# Recognition of a DinB family protein by a nanobody

The target was a DinB family protein from Macrococcus, possibly a single domain of it, and the binder was a 126-residue nanobody. All structures and outcomes described here were computed, not measured, and real binding may differ.

Target sequence: MFRAKNDFLTQYRQEGETTLACIRELTDESLSQAVSELDRTLGEIAWHVVQSMIVFGERANLKLDGLSLEKPMPETQAELLSEAEKIFNQTLSEYEADVTDENLNDAVDFFGHNMPKGALLYAFITHQTHHRGQMSVLMRQADVKVPGIYGPSRDSE

Starting nanobody: QVQLVESGGGSVQAGGSLRLSCAASGNIFSGRPAGWFRQAPGKEREGVAALSSRARGAYYADSVKGRFTVSLDNAKNTVYLQMNSLKPEDTALYYCAAIVWDFSRDYFNELMYDYWGQGTQVTVSA

Structure prediction before any mutation:
Amino acid sequence: MFRAKNDFLTQYRQEGETTLACIRELTDESLSQAVSELDRTLGEIAWHVVQSMIVFGERANLKLDGLSLEKPMPETQAELLSEAEKIFNQTLSEYEADVTDENLNDAVDFFGHNMPKGALLYAFITHQTHHRGQMSVLMRQADVKVPGIYGPSRDSE
Amino acid sequence: QVQLVESGGGSVQAGGSLRLSCAASGNIFSGRPAGWFRQAPGKEREGVAALSSRARGAYYADSVKGRFTVSLDNAKNTVYLQMNSLKPEDTALYYCAAIVWDFSRDYFNELMYDYWGQGTQVTVSA
């Protein structure tokens, strides 16, 4: 659970920039990479992470004017990156304006689960890291460079 | 704005069949989960059947498993519920619904669904 505004903002800034770094390395071809036909593709997982920034923001009671969950998954890496940058920067800015040490204790609802805002924001971070772990494996399978994540990778410079 | 419209409801004798359709405006079912719910008179609304993203998996309530089949026609942006071996207990108002962001794959949690149809009545006589 986050108990301090700046702990959350520092973590989200780091995690979001790391997710963007992974998306920057993707190619149009890599977006279709999957473990099997029954599993989500690399593009679907990346988009799921990007859309999670909107979903968790809305559940944390942010005003996210101009952002839409109805938008389909981008067909190109360039569009995916553009949407990811827009959504990340806007949600980060709105969190900086909205979150206080005090309101991290406010009750919020997440799909029928009632919890403190600080717990929701912790789940937001862990959800992103979980799916980014899936992305890194699929990026290796697609022969795409994997940037440093919490330290150097064999591809990081 | 996304709209979901159910059709294919009606009256049928026990043991009969019906096929429900749910047509959506826009491309909402492409790449996203869809579900069928029902509400019998005097009961809470309950999940009946669902498709995961891209129709990769189908899920059923125990009460309908083996009798009902959910499917997607991507070209028509339409989800179907084939209902066979109908029982009087299947009498309900049937709703289709769509999820825009699939967090938990808990497809029978109504709170996961962002868009709902108006419902179509199914009546099964003894």

Residues are numbered sequentially along each chain, not by an antibody convention. The site on the target combined a helical surface (E44, H48, Q51, S52, V55, F56 and H127) with loops spanning E37 to T41, L69 to M73, and F111 to G112. Each trial was made from the best design so far and compared with it.

## 1. W101->E

With W101->E in CDR3, the binder was predicted to bind the target far less avidly. The tryptophan had rested against target H48, Q51, S52, V55, F111 and H127, hydrogen bonding to the backbone and side chain of H48. With glutamate, the binder could not be placed reliably, so its contacts were unknown. A small, charged group was presumably a poor substitute for a broad aromatic ring, and the change was dropped.

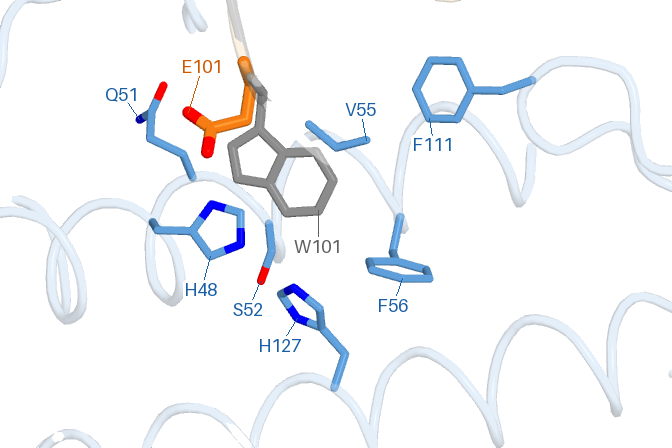
W101->E, with the old side chain in gray, the new one in orange, and target H48, Q51, S52, V55, F56, F111 and H127 in blue. Here and below, any dashes link polar atoms that lie close in one sampled model; a bond that most other predictions lack is treated as absent in the text.

## 2. R56->Y and W101->F

The prediction for R56->Y in CDR2 together with W101->F was a large loss of binding. Binder R56 had formed a salt bridge with target E44, hydrogen bonded to the backbone of E37 and D39, and lain against L38 and D39. Tyrosine kept only the L38 contact. Phenylalanine still met target H48, Q51, S52 and V55, but lost the hydrogen bonds and no longer reached F111 or H127.

Elsewhere, binder R54 gained packing and a backbone hydrogen bond at target D39, while binder R32 lost its bond to the backbone of target E70. Either change could have contributed to the loss, and neither was kept.

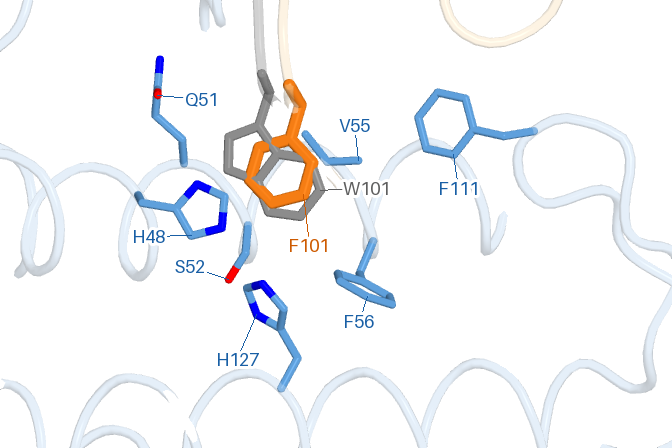
W101->F beside target H48, Q51, S52, V55, F56, F111 and H127.

## 3. Y115->I

Under Y115->I in CDR3, modelled binding held about steady. The tyrosine had leaned on target E70 and hydrogen bonded to it, whereas isoleucine only grazed it. Binder V2 gained a backbone hydrogen bond to E70, perhaps compensating, although binder N109 lost its bond to the backbone of target F111. The tyrosine stayed.

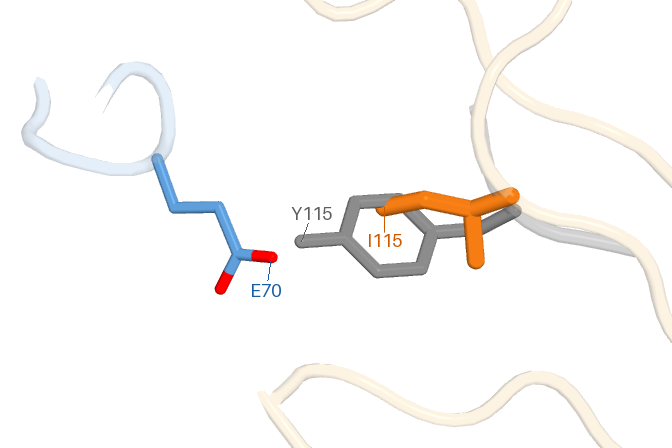
Y115->I beside target E70.

## 4. R54->V

Predicted binding deteriorated sharply after R54->V in CDR2. The arginine had lain against target E44 and formed a salt bridge with it, while valine merely brushed target L38. Binder R56 also lost its bridge to E44, although binder F103 gained contact with target F111. Leaving E44 without these positive partners was the likely cost, and the change was discarded.

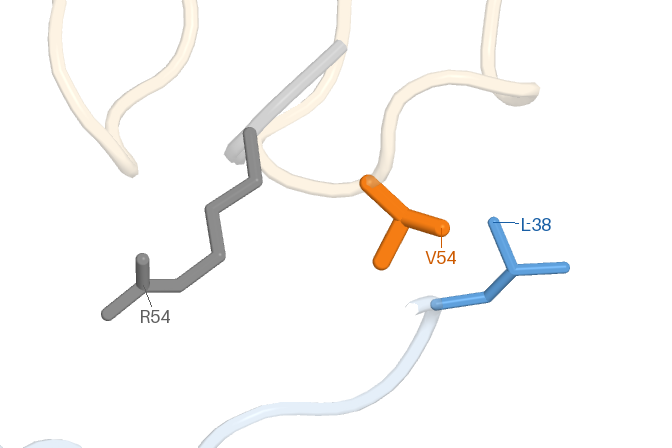
R54->V near target L38, with the old binder superimposed on the new pose.

## 5. W101->V

With W101->V, the binder was expected to bind less avidly. Valine touched target Q51, V55 and L69, but could not hydrogen bond to H48 as the indole had. Binder F103 took up contacts with target H48, S52 and V55, and binder N109 lost its bond to the backbone of target F111. The borrowed ring apparently could not fully replace tryptophan, so the starting design remained the best so far.

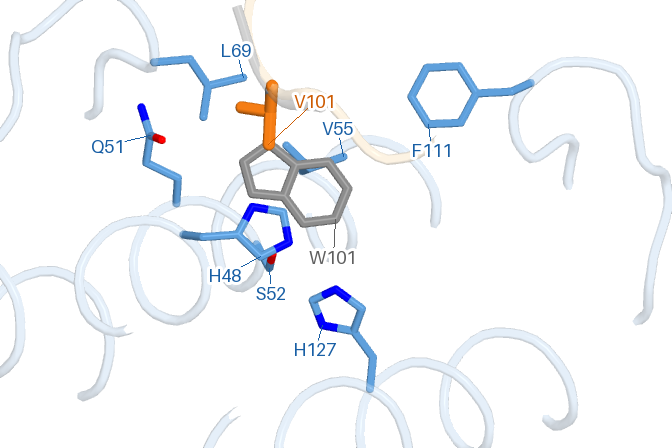
W101->V among target H48, Q51, S52, V55, L69, F111 and H127.

## 6. G57->R and D102->Q

The prediction for G57->R in CDR2 together with D102->Q in CDR3 was a gain in binding. Glycine had made no lasting contact, whereas arginine lay against target L38. Binder position 102 only skimmed target H48, before and after. Binder F103 exchanged target H127 for F111, while binder W101 and N109 lost their contacts with F111.

Both changes made the binder more positive, which may have suited a site bearing E37, D39 and E44, but neither was tested alone. Both were carried forward.

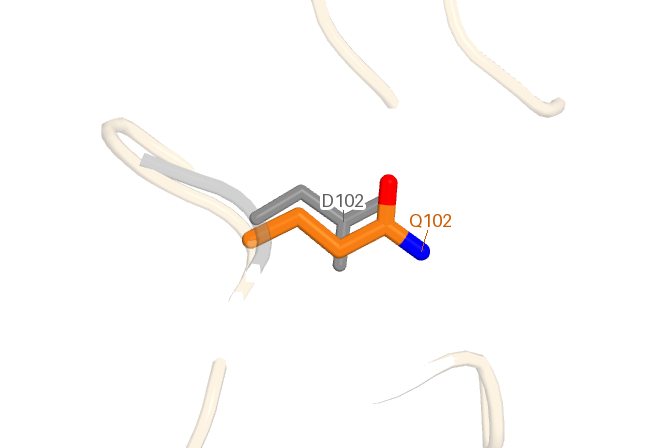
D102->Q, with no target residue close enough to be drawn.

## 7. L111->Q

Under L111->Q in CDR3, computed binding stayed level with the best design so far. Leucine had made only glancing contact with target F111 and G112, and glutamine settled against F111. Tolerance of a polar side chain suggested a partly exposed position at the rim of the interface. The change was not kept.

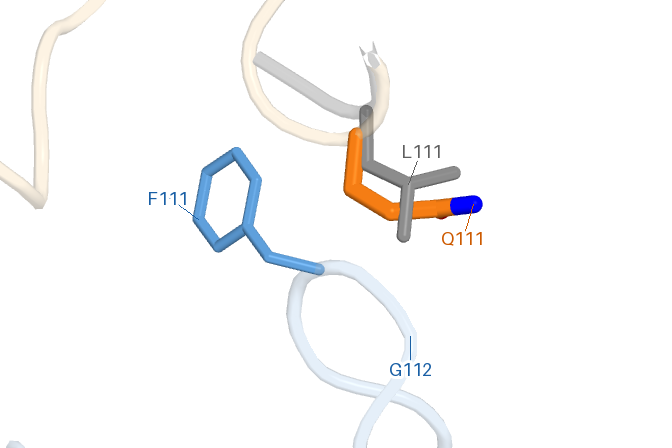
Binder L111->Q beside target F111 and G112.

## 8. F103->I

Predicted binding remained comparable after F103->I in CDR3. Phenylalanine had rested on target F111. Isoleucine reached both F110 and F111, and binder W101 regained contact with F111. A branched hydrophobic side chain seemed to serve this patch about as well as a ring, and F103 was left in place.

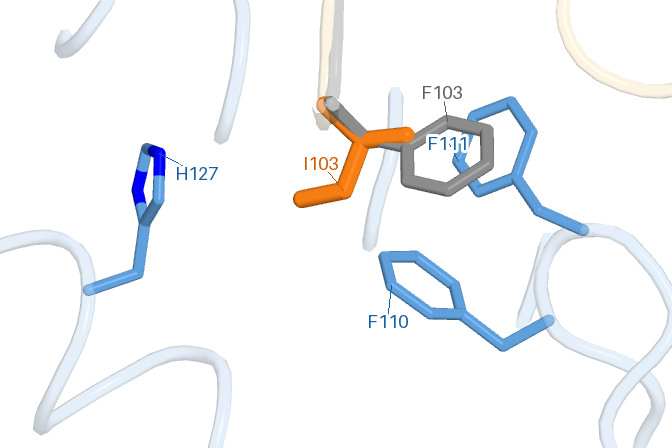
F103->I beside target F110, F111 and H127.

## 9. L111->F

With L111->F, the binder was expected to bind much as before. The new ring lay against target F111 and G112, which leucine had scarcely reached. Binder W101 regained target F111, while binder V2 lost contact with target E70. As with glutamine, closer contact brought no evident advantage, and leucine stayed.

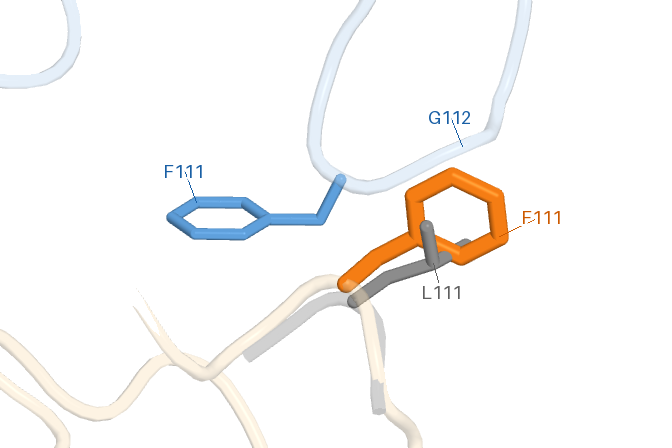
Binder L111->F beside target F111 and G112.

## 10. W101->F

The prediction for W101->F, this time alone, was a loss of binding. Phenylalanine preserved the packing against target H48, Q51, S52 and V55, but gave up H127 and the hydrogen bonds to H48. Aromatic character thus appeared insufficient: the indole's greater reach, its NH donor, or both probably mattered. The change was rejected.

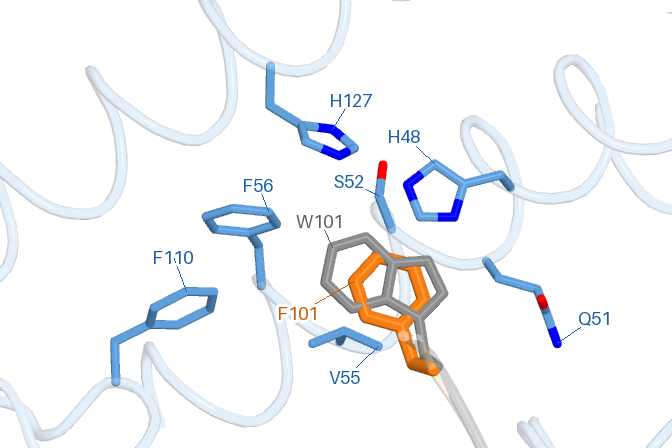
W101->F among target H48, Q51, S52, V55, F56, F110 and H127.

## 11. G31->S

Under G31->S in CDR1, modelled binding was essentially unchanged. Glycine had lightly brushed target E44, and serine found no consistent partner. With little contact to gain or lose, the position seemed to accept either small residue. Glycine was retained.

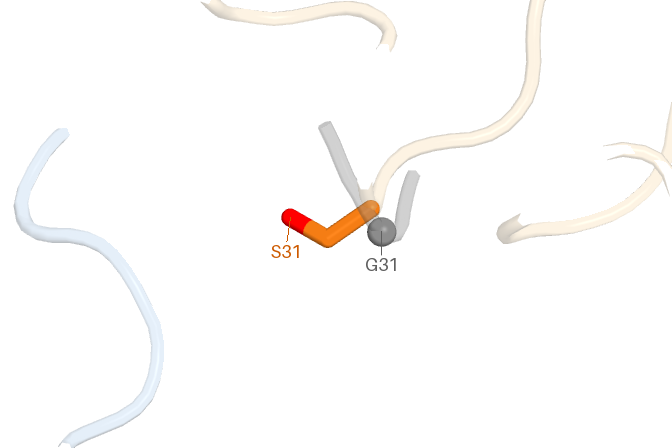
G31->S, with no target residue near enough to be shown.

## 12. R105->D

Predicted binding improved after R105->D in CDR3. The binder's arginine had sat near target R40, bringing like charges together. Aspartate made no persistent contact with the target, so the benefit probably came from relief of repulsion. Binder W101 also regained contact with target F111. The change joined the best design so far.

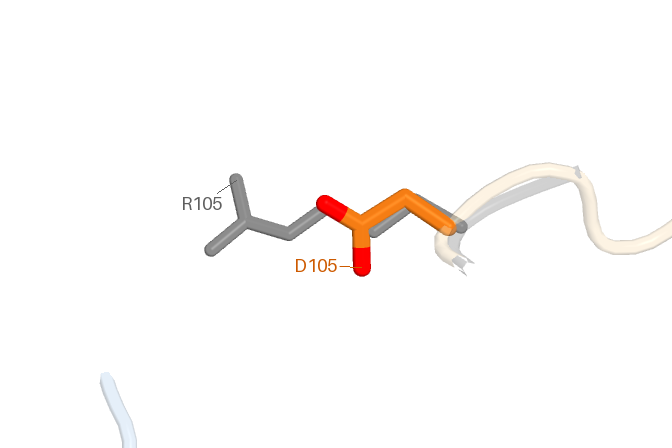
R105->D, with no target residue within drawing range.

## 13. V100->L

With V100->L in CDR3, the binder was predicted to bind more avidly. Valine had rested against target L69, and leucine kept that contact while extending to E70. The longer hydrophobic side chain plausibly covered more of this loop, since even glutamate offers a nonpolar stem for packing. The change was carried forward.

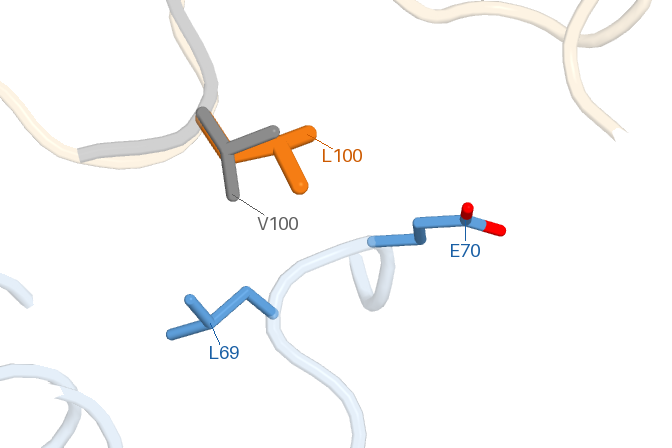
V100->L beside target L69 and E70.

## 14. L111->Y

The prediction for L111->Y was no appreciable change in binding. By this stage leucine lay against target F111, and tyrosine added contact with G112. Glutamine, phenylalanine and tyrosine had each fared about as well as leucine, suggesting little preference for size or polarity among them. The change was not adopted.

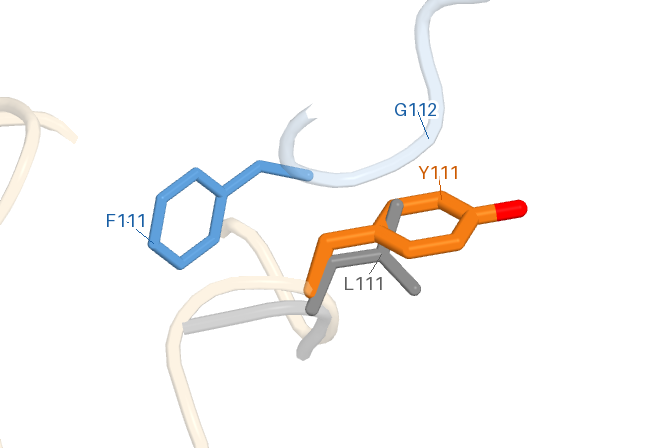
Binder L111->Y beside target F111 and G112.

## 15. W101->S

Under W101->S, computed binding fell far below that of the best design so far. Serine barely reached target H48, Q51 and V55, and the tryptophan's broad packing and hydrogen bonds to H48 were gone. Binder F103 again took up contacts with target H48, S52 and V55, as it had with valine. A short polar side chain seemed unable to fill the space, and tryptophan stayed.

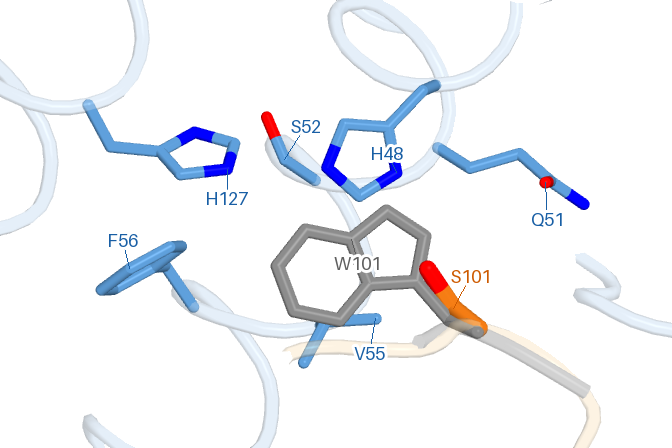
W101->S among target H48, Q51, S52, V55, F56 and H127.

## The resulting design

The best design overall came from trial 13 and carried G57->R, V100->L, D102->Q and R105->D. It was predicted to bind far better than the starting nanobody, and its interface was modelled with confidence.

Final nanobody: QVQLVESGGGSVQAGGSLRLSCAASGNIFSGRPAGWFRQAPGKEREGVAALSSRARRAYYADSVKGRFTVSLDNAKNTVYLQMNSLKPEDTALYYCAAILWQFSDDYFNELMYDYWGQGTQVTVSA

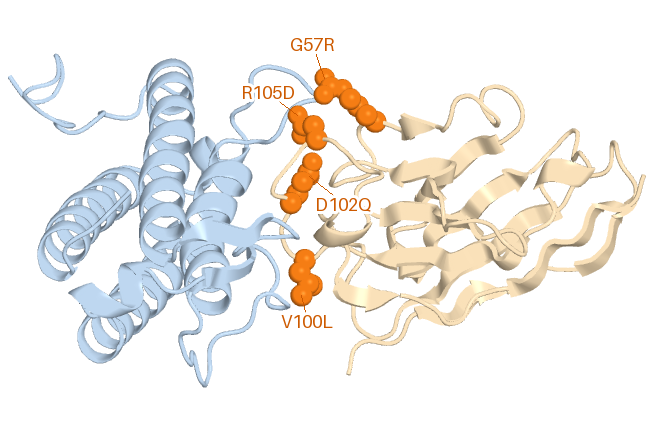
The whole final complex, with the target in pale blue, the binder in pale orange, and side chains that differ from the start as orange spheres.

## What this target wants from a binder

The predictions favored tryptophan at binder position 101, spread across the target's helical surface and hydrogen bonded to H48. Phenylalanine and valine were plainly worse there, and glutamate and serine far worse. Next to it, leucine was preferred to valine at position 100, against target L69 and E70. Binder R32 hydrogen bonded to the backbone of the same loop, though it was never varied.

The predictions also favored positive side chains in CDR2, facing the target's acidic patch. In the final model, binder R54 and R56 formed salt bridges with target E44, and binder R57 with target D39. Only R54 was tested alone, and R57 arrived together with Q102. At binder position 105, near target R40, aspartate was preferred to arginine.

Binder positions 31, 103, 111 and 115 tolerated the substitutions tried without predicted gain. What the predictions argued against was replacing the tryptophan, depriving target E44 of its arginine partners, and placing positive charge beside target R40.